# Shaping a nanobody against ribonuclease P protein

The target is the ribonuclease P protein component from Bryobacterales: MAGFPKSARILQSKDFRKVYDGGVRFSGPFFAAFCLRDPAPNLAHVFAPPRVGFTVTKTMGCAVVRNRMKRRLREALRPRLALLGGGWEIVLNARSRILLAPFAEIEREVEKLFFKCNG

The starting nanobody, numbered sequentially along its chain: EVQLQESGGGLVQAGGSLRLSCAASGSTFYIWQMGWYRQAPGKQREVVAVINRPGEINYVDSVKGRFTISRDNAKNTVYLQMNSLKPEDTAVYYCNVLLYGDGWYDEWGKGTLVTVSS

Computed backbone of the complex, before any changes:
């Protein structure tokens, strides 16, 4: 099963802090999101493709539960990431309701987020 | 595994126009950014223009106002309309795509020669 690839992830603590500090917060039933954008072309005159970071607080449960929460969120985002414009960095914090939600509802909430990002 | 086929290159007099096309085939659903690069004899390959899937566009300064990039997502084809061509536009033009698969990665076409005579 293909995971969410490293080149499309936010992985470094400093990059998470940058998004939290400068990003706009959106709340939904299955996740909170912090969204930061630098739409300018990079020094090579091309657009940077979008990147996403995933978080779940340790108080949500054991590692198996937290990994399942992240996986459901990653699966909803993976086929939609290419719809975002250049320069987006988004941190998603999964909420426990994501464990029981019908997957189609998770997908709709991701689409709502991305519509706000592109709109 | 995307294959790119450029067309539209050729010889043209200064002031003339050409339209380059690049058709992508294969696993094209995840193509995010398409673009044109060029390499003149003895020079490094440089970006000419890019367009991403939502339609955001960037050009190198030397071609702004003369070149227009566009894409047809239904045909997975990117175009470069080149007007007011100058001898310094002479180069091999390469199609490039950036796509999302197992990560973000590039694919390149084989190139099409554009020669602009004075």
């Amino acid at each position: 099963m293909a995971g969410f690839p490293k080149s499309a992830r936010i992985l470094q603590s400093k990059d998470f802090r940058k998004v939290y500090d400068g990003g706009v917060r959106f709340s939904g039933p299955f996740f909170a999101a912090f969204c930061l954008r630098d739409p300018a072309p990079n020094l090579a005159h091309v657009f940077a493709p979008p990147r996403v970071g995933f978080t779940v607080t340790k108080t949500m449960g054991c590692a198996v539960v937290r990994n399942r929460m992240k996986r459901r969120l990653r699966e909803a985002l993976r086929p939609r990431l290419a719809l975002l414009g250049g320069g987006w960095e988004i941190v998603l914090n999964a909420r426990s309701r994501i464990l029981l939600a019908p997957f189609a509802e998770i997908e709709r909430e991701v689409e709502k987020l991305f519509f706000k990002c592109n709109g | 595994e995307v294959q790119l086929q450029e067309s539209g290159g050729g010889l043209v007099q200064a002031g003339g126009s050409l339209r380059l096309s690049c058709a992508a085939s294969g696993s094209t659903f995840y193509i995010w950014q398409m673009g044109w690069y060029r390499q003149a004899p003895g020079k490094q390959r440089e970006v000419v223009a890019v367009i991403n899937r939502p339609g955001e566009i960037n050009y190198v300064d030397s071609v702004k106002g003369r070149f227009t990039i566009s894409r047809d997502n239904a045909k997975n084809t990117v175009y470069l309309q080149m007007n007011s061509l100058k001898p310094e536009d002479t180069a091999v033009y390469y199609c490039n795509v950036l796509l999302y698969g197992d990560g973000w990665y590039d694919e390149w076409g084989k190139g099409t020669l554009v020669t602009v005579s004075s």

Every structure and binding effect described here is computed, not measured.

## The CDR loops and their partners

Problem: Binder W32 in CDR1 lies against target F47 to P50 and hydrogen-bonds to the backbone of A82 and L84. In CDR2, N52 grazes target F47 and P54 meets target G85. What do W32I, N52D and P54L do?

Solution: The variant is far less likely to bind, by the model, and finds no reliable pose. Isoleucine lacks tryptophan's broad ring and NH donor, a plausible cause among three mutations.

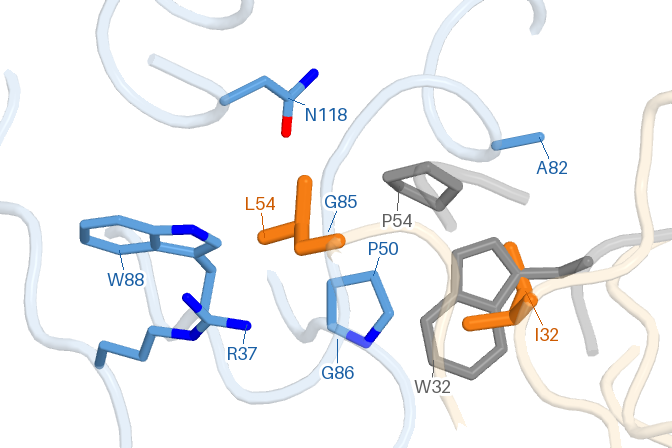
Binder W32I and P54L near target P50, A82 and G85, with old side chains gray, new ones orange and target residues blue. Each close-up shows one of several predicted models, with close polar atoms joined by dashes; a bond that most other predictions lack is treated as absent in the text.

Problem: Binder E56 forms a salt bridge with target R37, while W104 in CDR3 nestles among target A8, P49, P50, L81 and A82. How does E56N fare with W104M and P54M, beside target G85?

Solution: Predicted binding is much weaker, with no convincing complex. Removing a charge pair and a large ring together may cost too much.

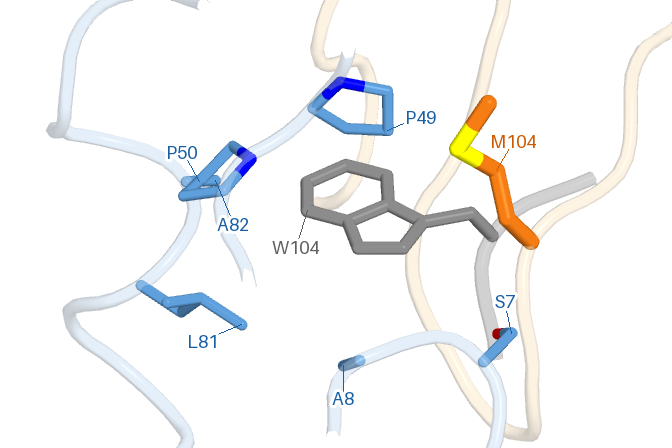
Binder W104M, overlaid on the earlier pose, among target A8, P49, P50 and L81.

Problem: Binder Q33 hydrogen-bonds to the target F47 backbone, and Y100 leans on target P5, R78 and L81. What about Q33L with Y100E?

Solution: This is a far poorer predicted binder, again without a settled pose. Leucine cannot make that bond, and glutamate probably suits the largely nonpolar patch badly. The starting design remains the incumbent, our running best.

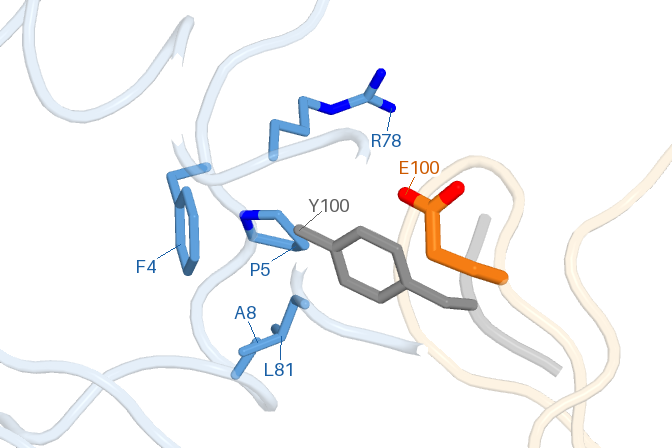
Binder Y100E, overlaid on the earlier pose, near target P5, R78 and L81.

## CDR2 and the target's F47 loop

Problem: Binder N52 only skims target F47, G85 and G86, while R53 rests on target L83. What follows from N52Q and R53E?

Solution: The variant is predicted to bind more tightly and becomes the incumbent. Q52 hydrogen-bonds to the target F47 backbone as binder Q33 lets go, and E53 makes only faint contact. Glutamine's extra methylene probably supplies the reach.

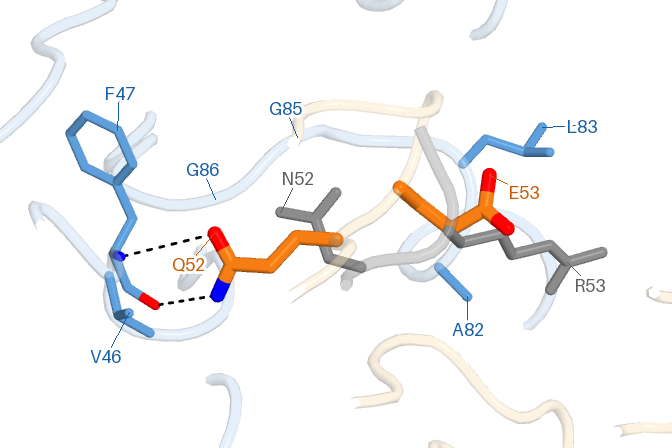
Binder N52Q and R53E near target F47, L83 and G86.

Problem: Binder W32 covers target P49, P50, A82, G85 and G86, and Q52 holds the target F47 backbone. How do W32Y and Q52N compare?

Solution: Binding is less likely, by the model. Y32 still bonds to the target backbone but covers less, leaving P49, and N52 loses its bond. Both replacements may be too small.

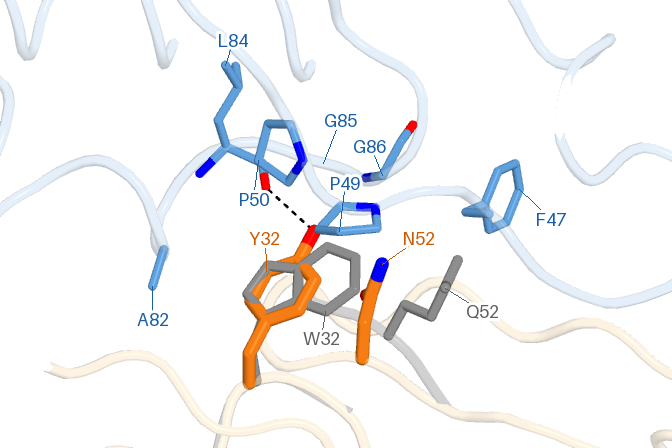
Binder W32Y and Q52N near target F47, P50 and A82.

Problem: Binder E53 hovers near target A82 and L84 to G86, and L98 in CDR3 touches target P49. What do E53Y and L98I bring?

Solution: They give a better predicted binder, the new incumbent. Y53 settles against target L83, while I98 keeps the P49 contact. A ring plausibly suits that leucine better than a carboxylate, though neither mutation is tested alone.

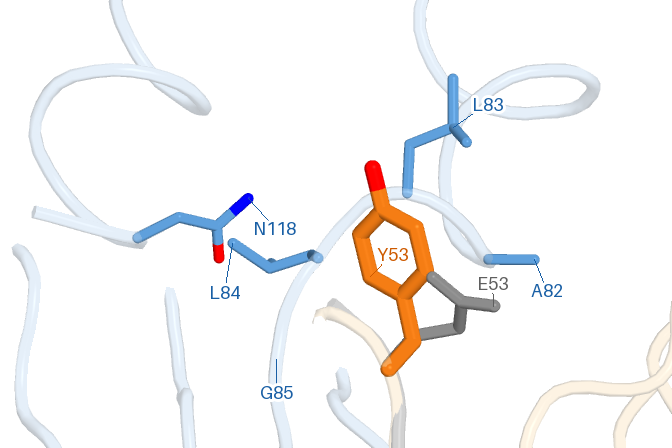
Binder E53Y beside target A82, L83 and L84.

Problem: Binder Y30 now lies on target A82 and L83, N58 brushes target H45, and D106 has no lasting partner. What happens with Y30P, N58Q and D106N?

Solution: The model makes this variant more likely to bind, so all three carry forward. Q58 reaches target V46 and F47 and bonds to the F47 backbone, which may help. P30 makes little contact and N106 nothing steady, so contacts cannot explain their roles.

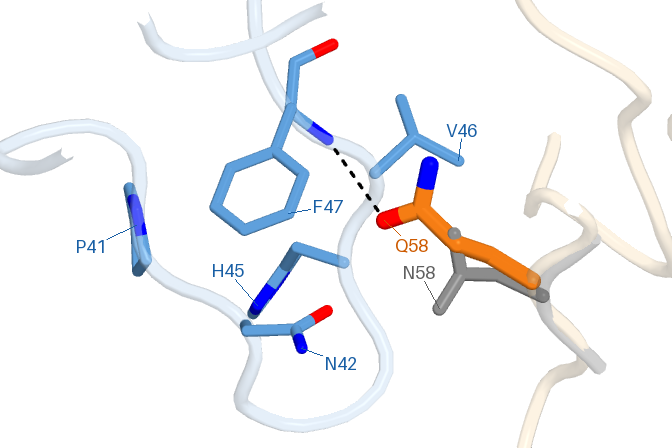
Binder N58Q near target H45, V46 and F47.

Problem: Binder V50 meets target V46, Y53 meets target L83, and G103 grazes target P5 and S7. Where do V50I, Y53L and G103T lead?

Solution: The variant is predicted to bind much more weakly. T103 gains a hydrogen bond to target S7, but the pose shifts: I50 moves to target F47, L53 loses its partner, and binder Q52 and Q58 release the F47 backbone. Added bulk may displace the nanobody.

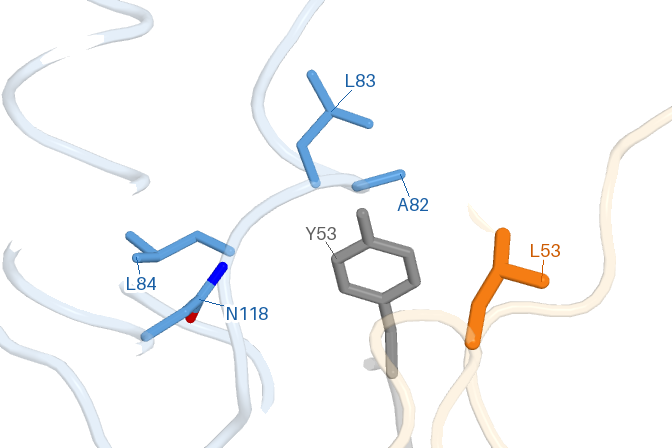
Binder Y53L near target A82, L83 and L84.

## Both flanks of the interface

Problem: Binder Y100 lies along target R78, L81 and A82 and bonds to the R78 backbone, while D102 skims target P5. What do Y100L and D102S change?

Solution: The result is a poorer predicted binder. L100 keeps target L81 and A82 but loses R78, and S102 stays peripheral. Leucine's lack of a donor is a likely reason.

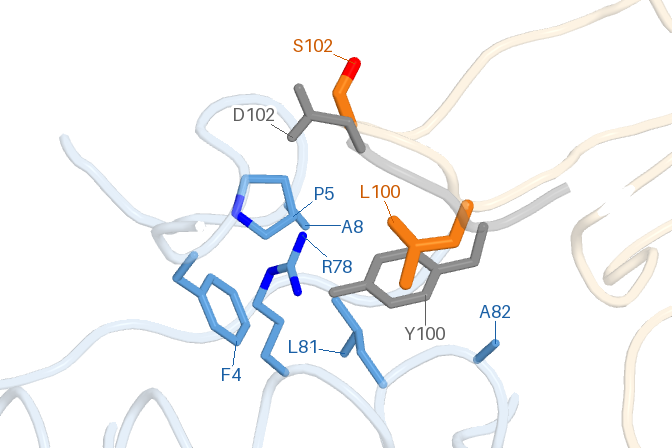
Binder Y100L and D102S near target P5, R78 and L81.

Problem: Binder Q58 bonds to the target F47 backbone, and Y100 to that of target R78. How does Q58W with Y100V fare?

Solution: Binding becomes far less likely, by the model, and no dependable pose emerges. Valine may underfill its site, tryptophan may crowd the F47 loop, or both.

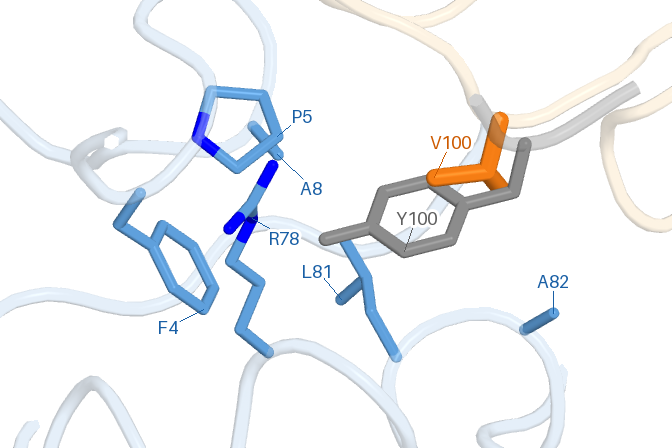
Binder Y100V near target R78, L81 and A82.

Problem: Binder Y53 touches target L83, Q58 touches target V46 and F47, and D102 lies near target P5. What about Y53M, Q58E and D102G?

Solution: Modelled binding weakens sharply. M53 leaves target L83, E58 loses the backbone bond, and G102 makes only glancing contact. Losing the ring while putting a charge beside the F47 loop may be responsible.

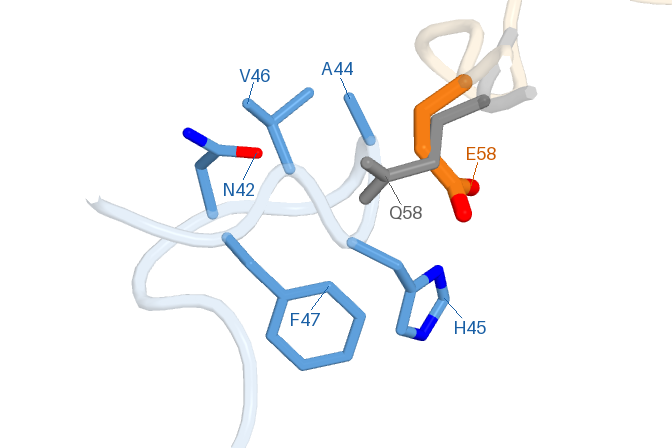
Binder Q58E near target H45, V46 and F47.

Problem: Binder W32 bonds to the target L84 backbone, and Y53 rests on neighbouring L83. What is the effect of W32I and Y53S?

Solution: This variant is a much poorer predicted binder, with no trustworthy pose. Removing both rings probably leaves too little surface against this loop.

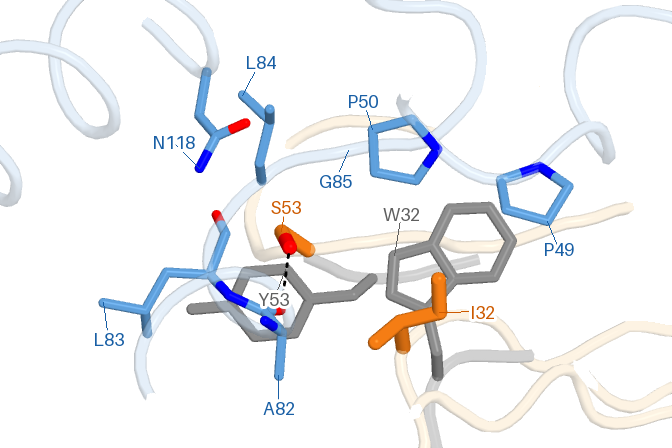
Binder W32I and Y53S near target P50, A82 and L83.

Problem: Binder V50 and Q58 both sit against target V46. What do V50T and Q58N do?

Solution: The pair is predicted to bind far more weakly. T50 makes no steady contact, N58 retreats to target H45, and binder Q52 and Y53 lose their holds. Threonine matches valine's shape, but its hydroxyl may suit target V46 poorly.

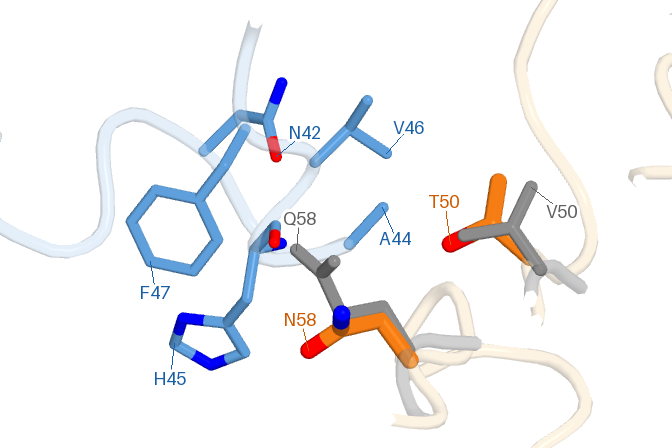
Binder Q58N and V50T near target H45, V46 and F47.

Problem: Binder Q52 bonds to the target F47 backbone, and I98 touches target P49. What if Q52N and I98L restore the starting residues?

Solution: The variant is less likely to bind, by the model. L98 keeps its contact, but N52 falls short again. Binder Q33 regains its bond to target F47, while Q58 and Y100 lose their backbone bonds, suggesting that position 52 helps seat the whole interface.

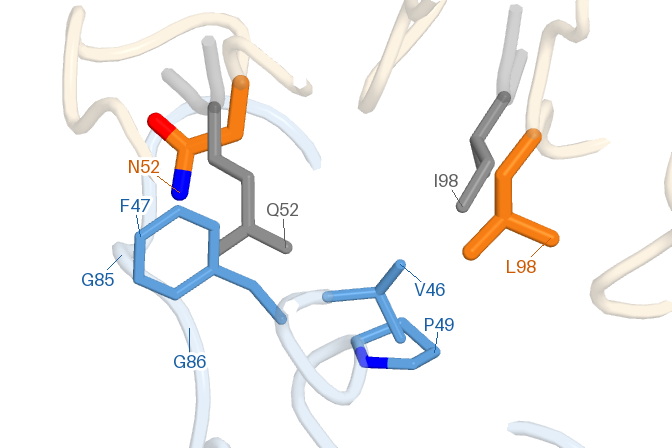
Binder Q52N and I98L near target F47 and P49.

## CDR3 and the target's R78 patch

Problem: Binder Q33 now just grazes target V46, while W104 sits among target A8, P49, P50, L81 and A82, bonding to the P50 backbone. How do Q33Y and W104V fare?

Solution: Predicted binding falls steeply, and the pose becomes uncertain. Valine can neither fill tryptophan's space nor donate a side-chain hydrogen bond, though Y33 may also interfere.

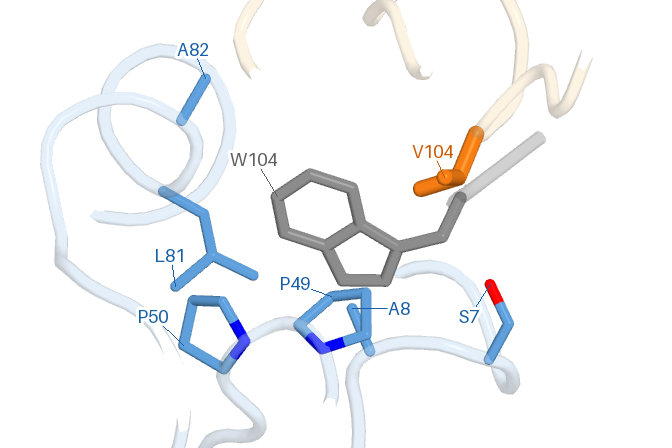
Binder W104V, overlaid on the earlier pose, among target A8, P50 and L81.

Problem: Binder Y100 contacts target R78, L81 and A82, and G103 passes close to target P5 and S7. What comes of Y100W with G103I?

Solution: The variant is predicted to bind more weakly. W100 extends to target P5 and A8, and I103 meets P5, but binder I98 leaves target P49, and Q58 and W104 each lose a hydrogen bond. Replacing the flexible glycine may strain CDR3.

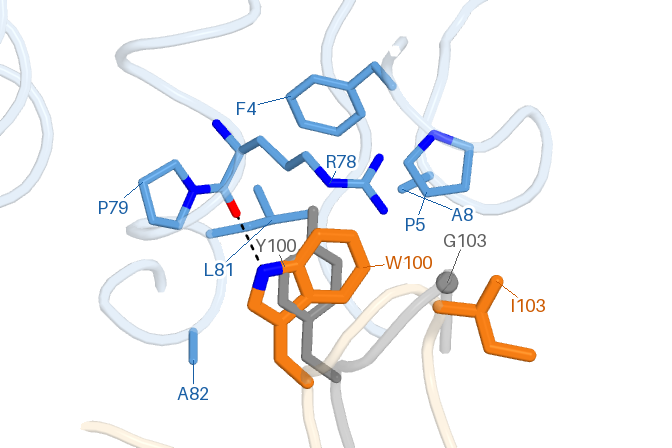
Binder Y100W and G103I near target P5, A8 and R78.

Problem: Binder Q58 touches target V46 and bonds to the F47 backbone, and Y100 bonds to the target R78 backbone. What about Q58A with Y100W?

Solution: This is a better predicted binder and takes over as incumbent. W100 spans target F4, P5, A8, L81 and A82 and keeps the R78 bond. Binder G101 and D102 add a hydrogen bond and a salt bridge to R78. A58 retains only target V46, so Q58's bond appears dispensable here. The larger ring may pay off when G103 is intact, though A58 could also contribute.

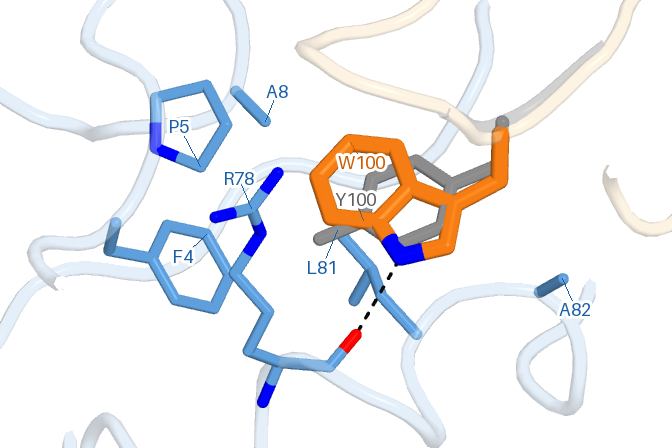
Binder Y100W near target F4, P5, R78 and L81.

## The target's arginines

Problem: Binder E56 pairs with target R37 and touches F47, while Q33 skims target V46. What do Q33I and E56Y do?

Solution: By the model, binding is much less likely. Y56 keeps target F47 but cannot form the salt bridge, and I33 remains marginal. The lost charge pair is the likeliest cause.

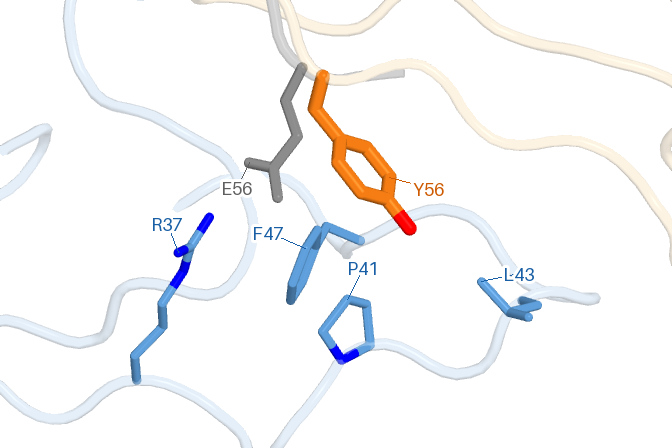
Binder E56Y near target R37 and F47.

Problem: Binder Q52 bonds to the target F47 backbone, and D102 pairs with target R78. How do Q52K and D102A compare?

Solution: Predicted binding is far weaker, so the incumbent stands. K52 and A102 make only light contact, and both polar links vanish. Either loss could matter, as could adding positive charge against an arginine-rich target.

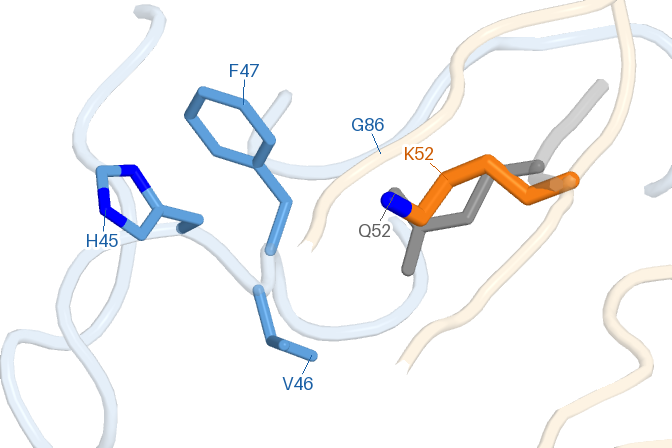
Binder Q52K near target H45, F47 and G86.

## What this target wants

The best design carries Y30P, N52Q, R53Y, N58A, L98I, Y100W and D106N, and is a far better predicted binder than the start: EVQLQESGGGLVQAGGSLRLSCAASGSTFPIWQMGWYRQAPGKQREVVAVIQYPGEIAYVDSVKGRFTISRDNAKNTVYLQMNSLKPEDTAVYYCNVILWGDGWYNEWGKGTLVTVSS

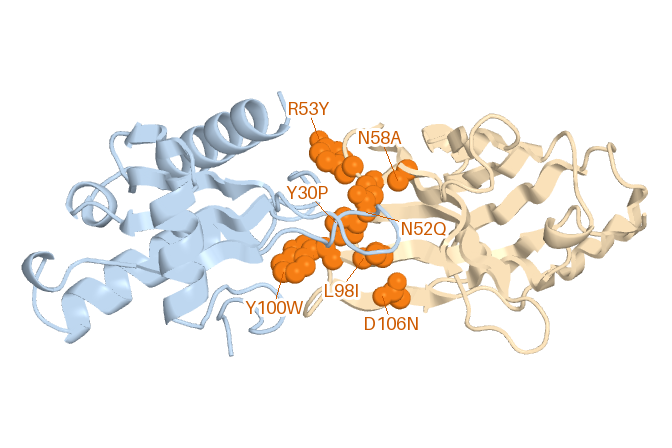
The final complex, with the target pale blue, the binder pale orange and side chains that differ from the start as orange spheres.

Mutations always came in groups, so each preference is an inference. The predictions favor large aromatics that also bond to the target backbone: binder W32 against target P49, P50 and A82, W104 between A8, P50 and L81, and W100 across F4, P5 and L81.

Around these, they favor binder Q52 for reaching the target F47 backbone, and acidic E56 and D102 opposite target R37 and R78. Nonpolar contacts complete the interface: binder Y53 on target L83, I98 on P49, and V50 and a small A58 on V46.

They argue against shrinking the aromatics, removing the acids, shortening or charging binder position 52, making position 50 bulkier or polar, and replacing G103 with a branched side chain.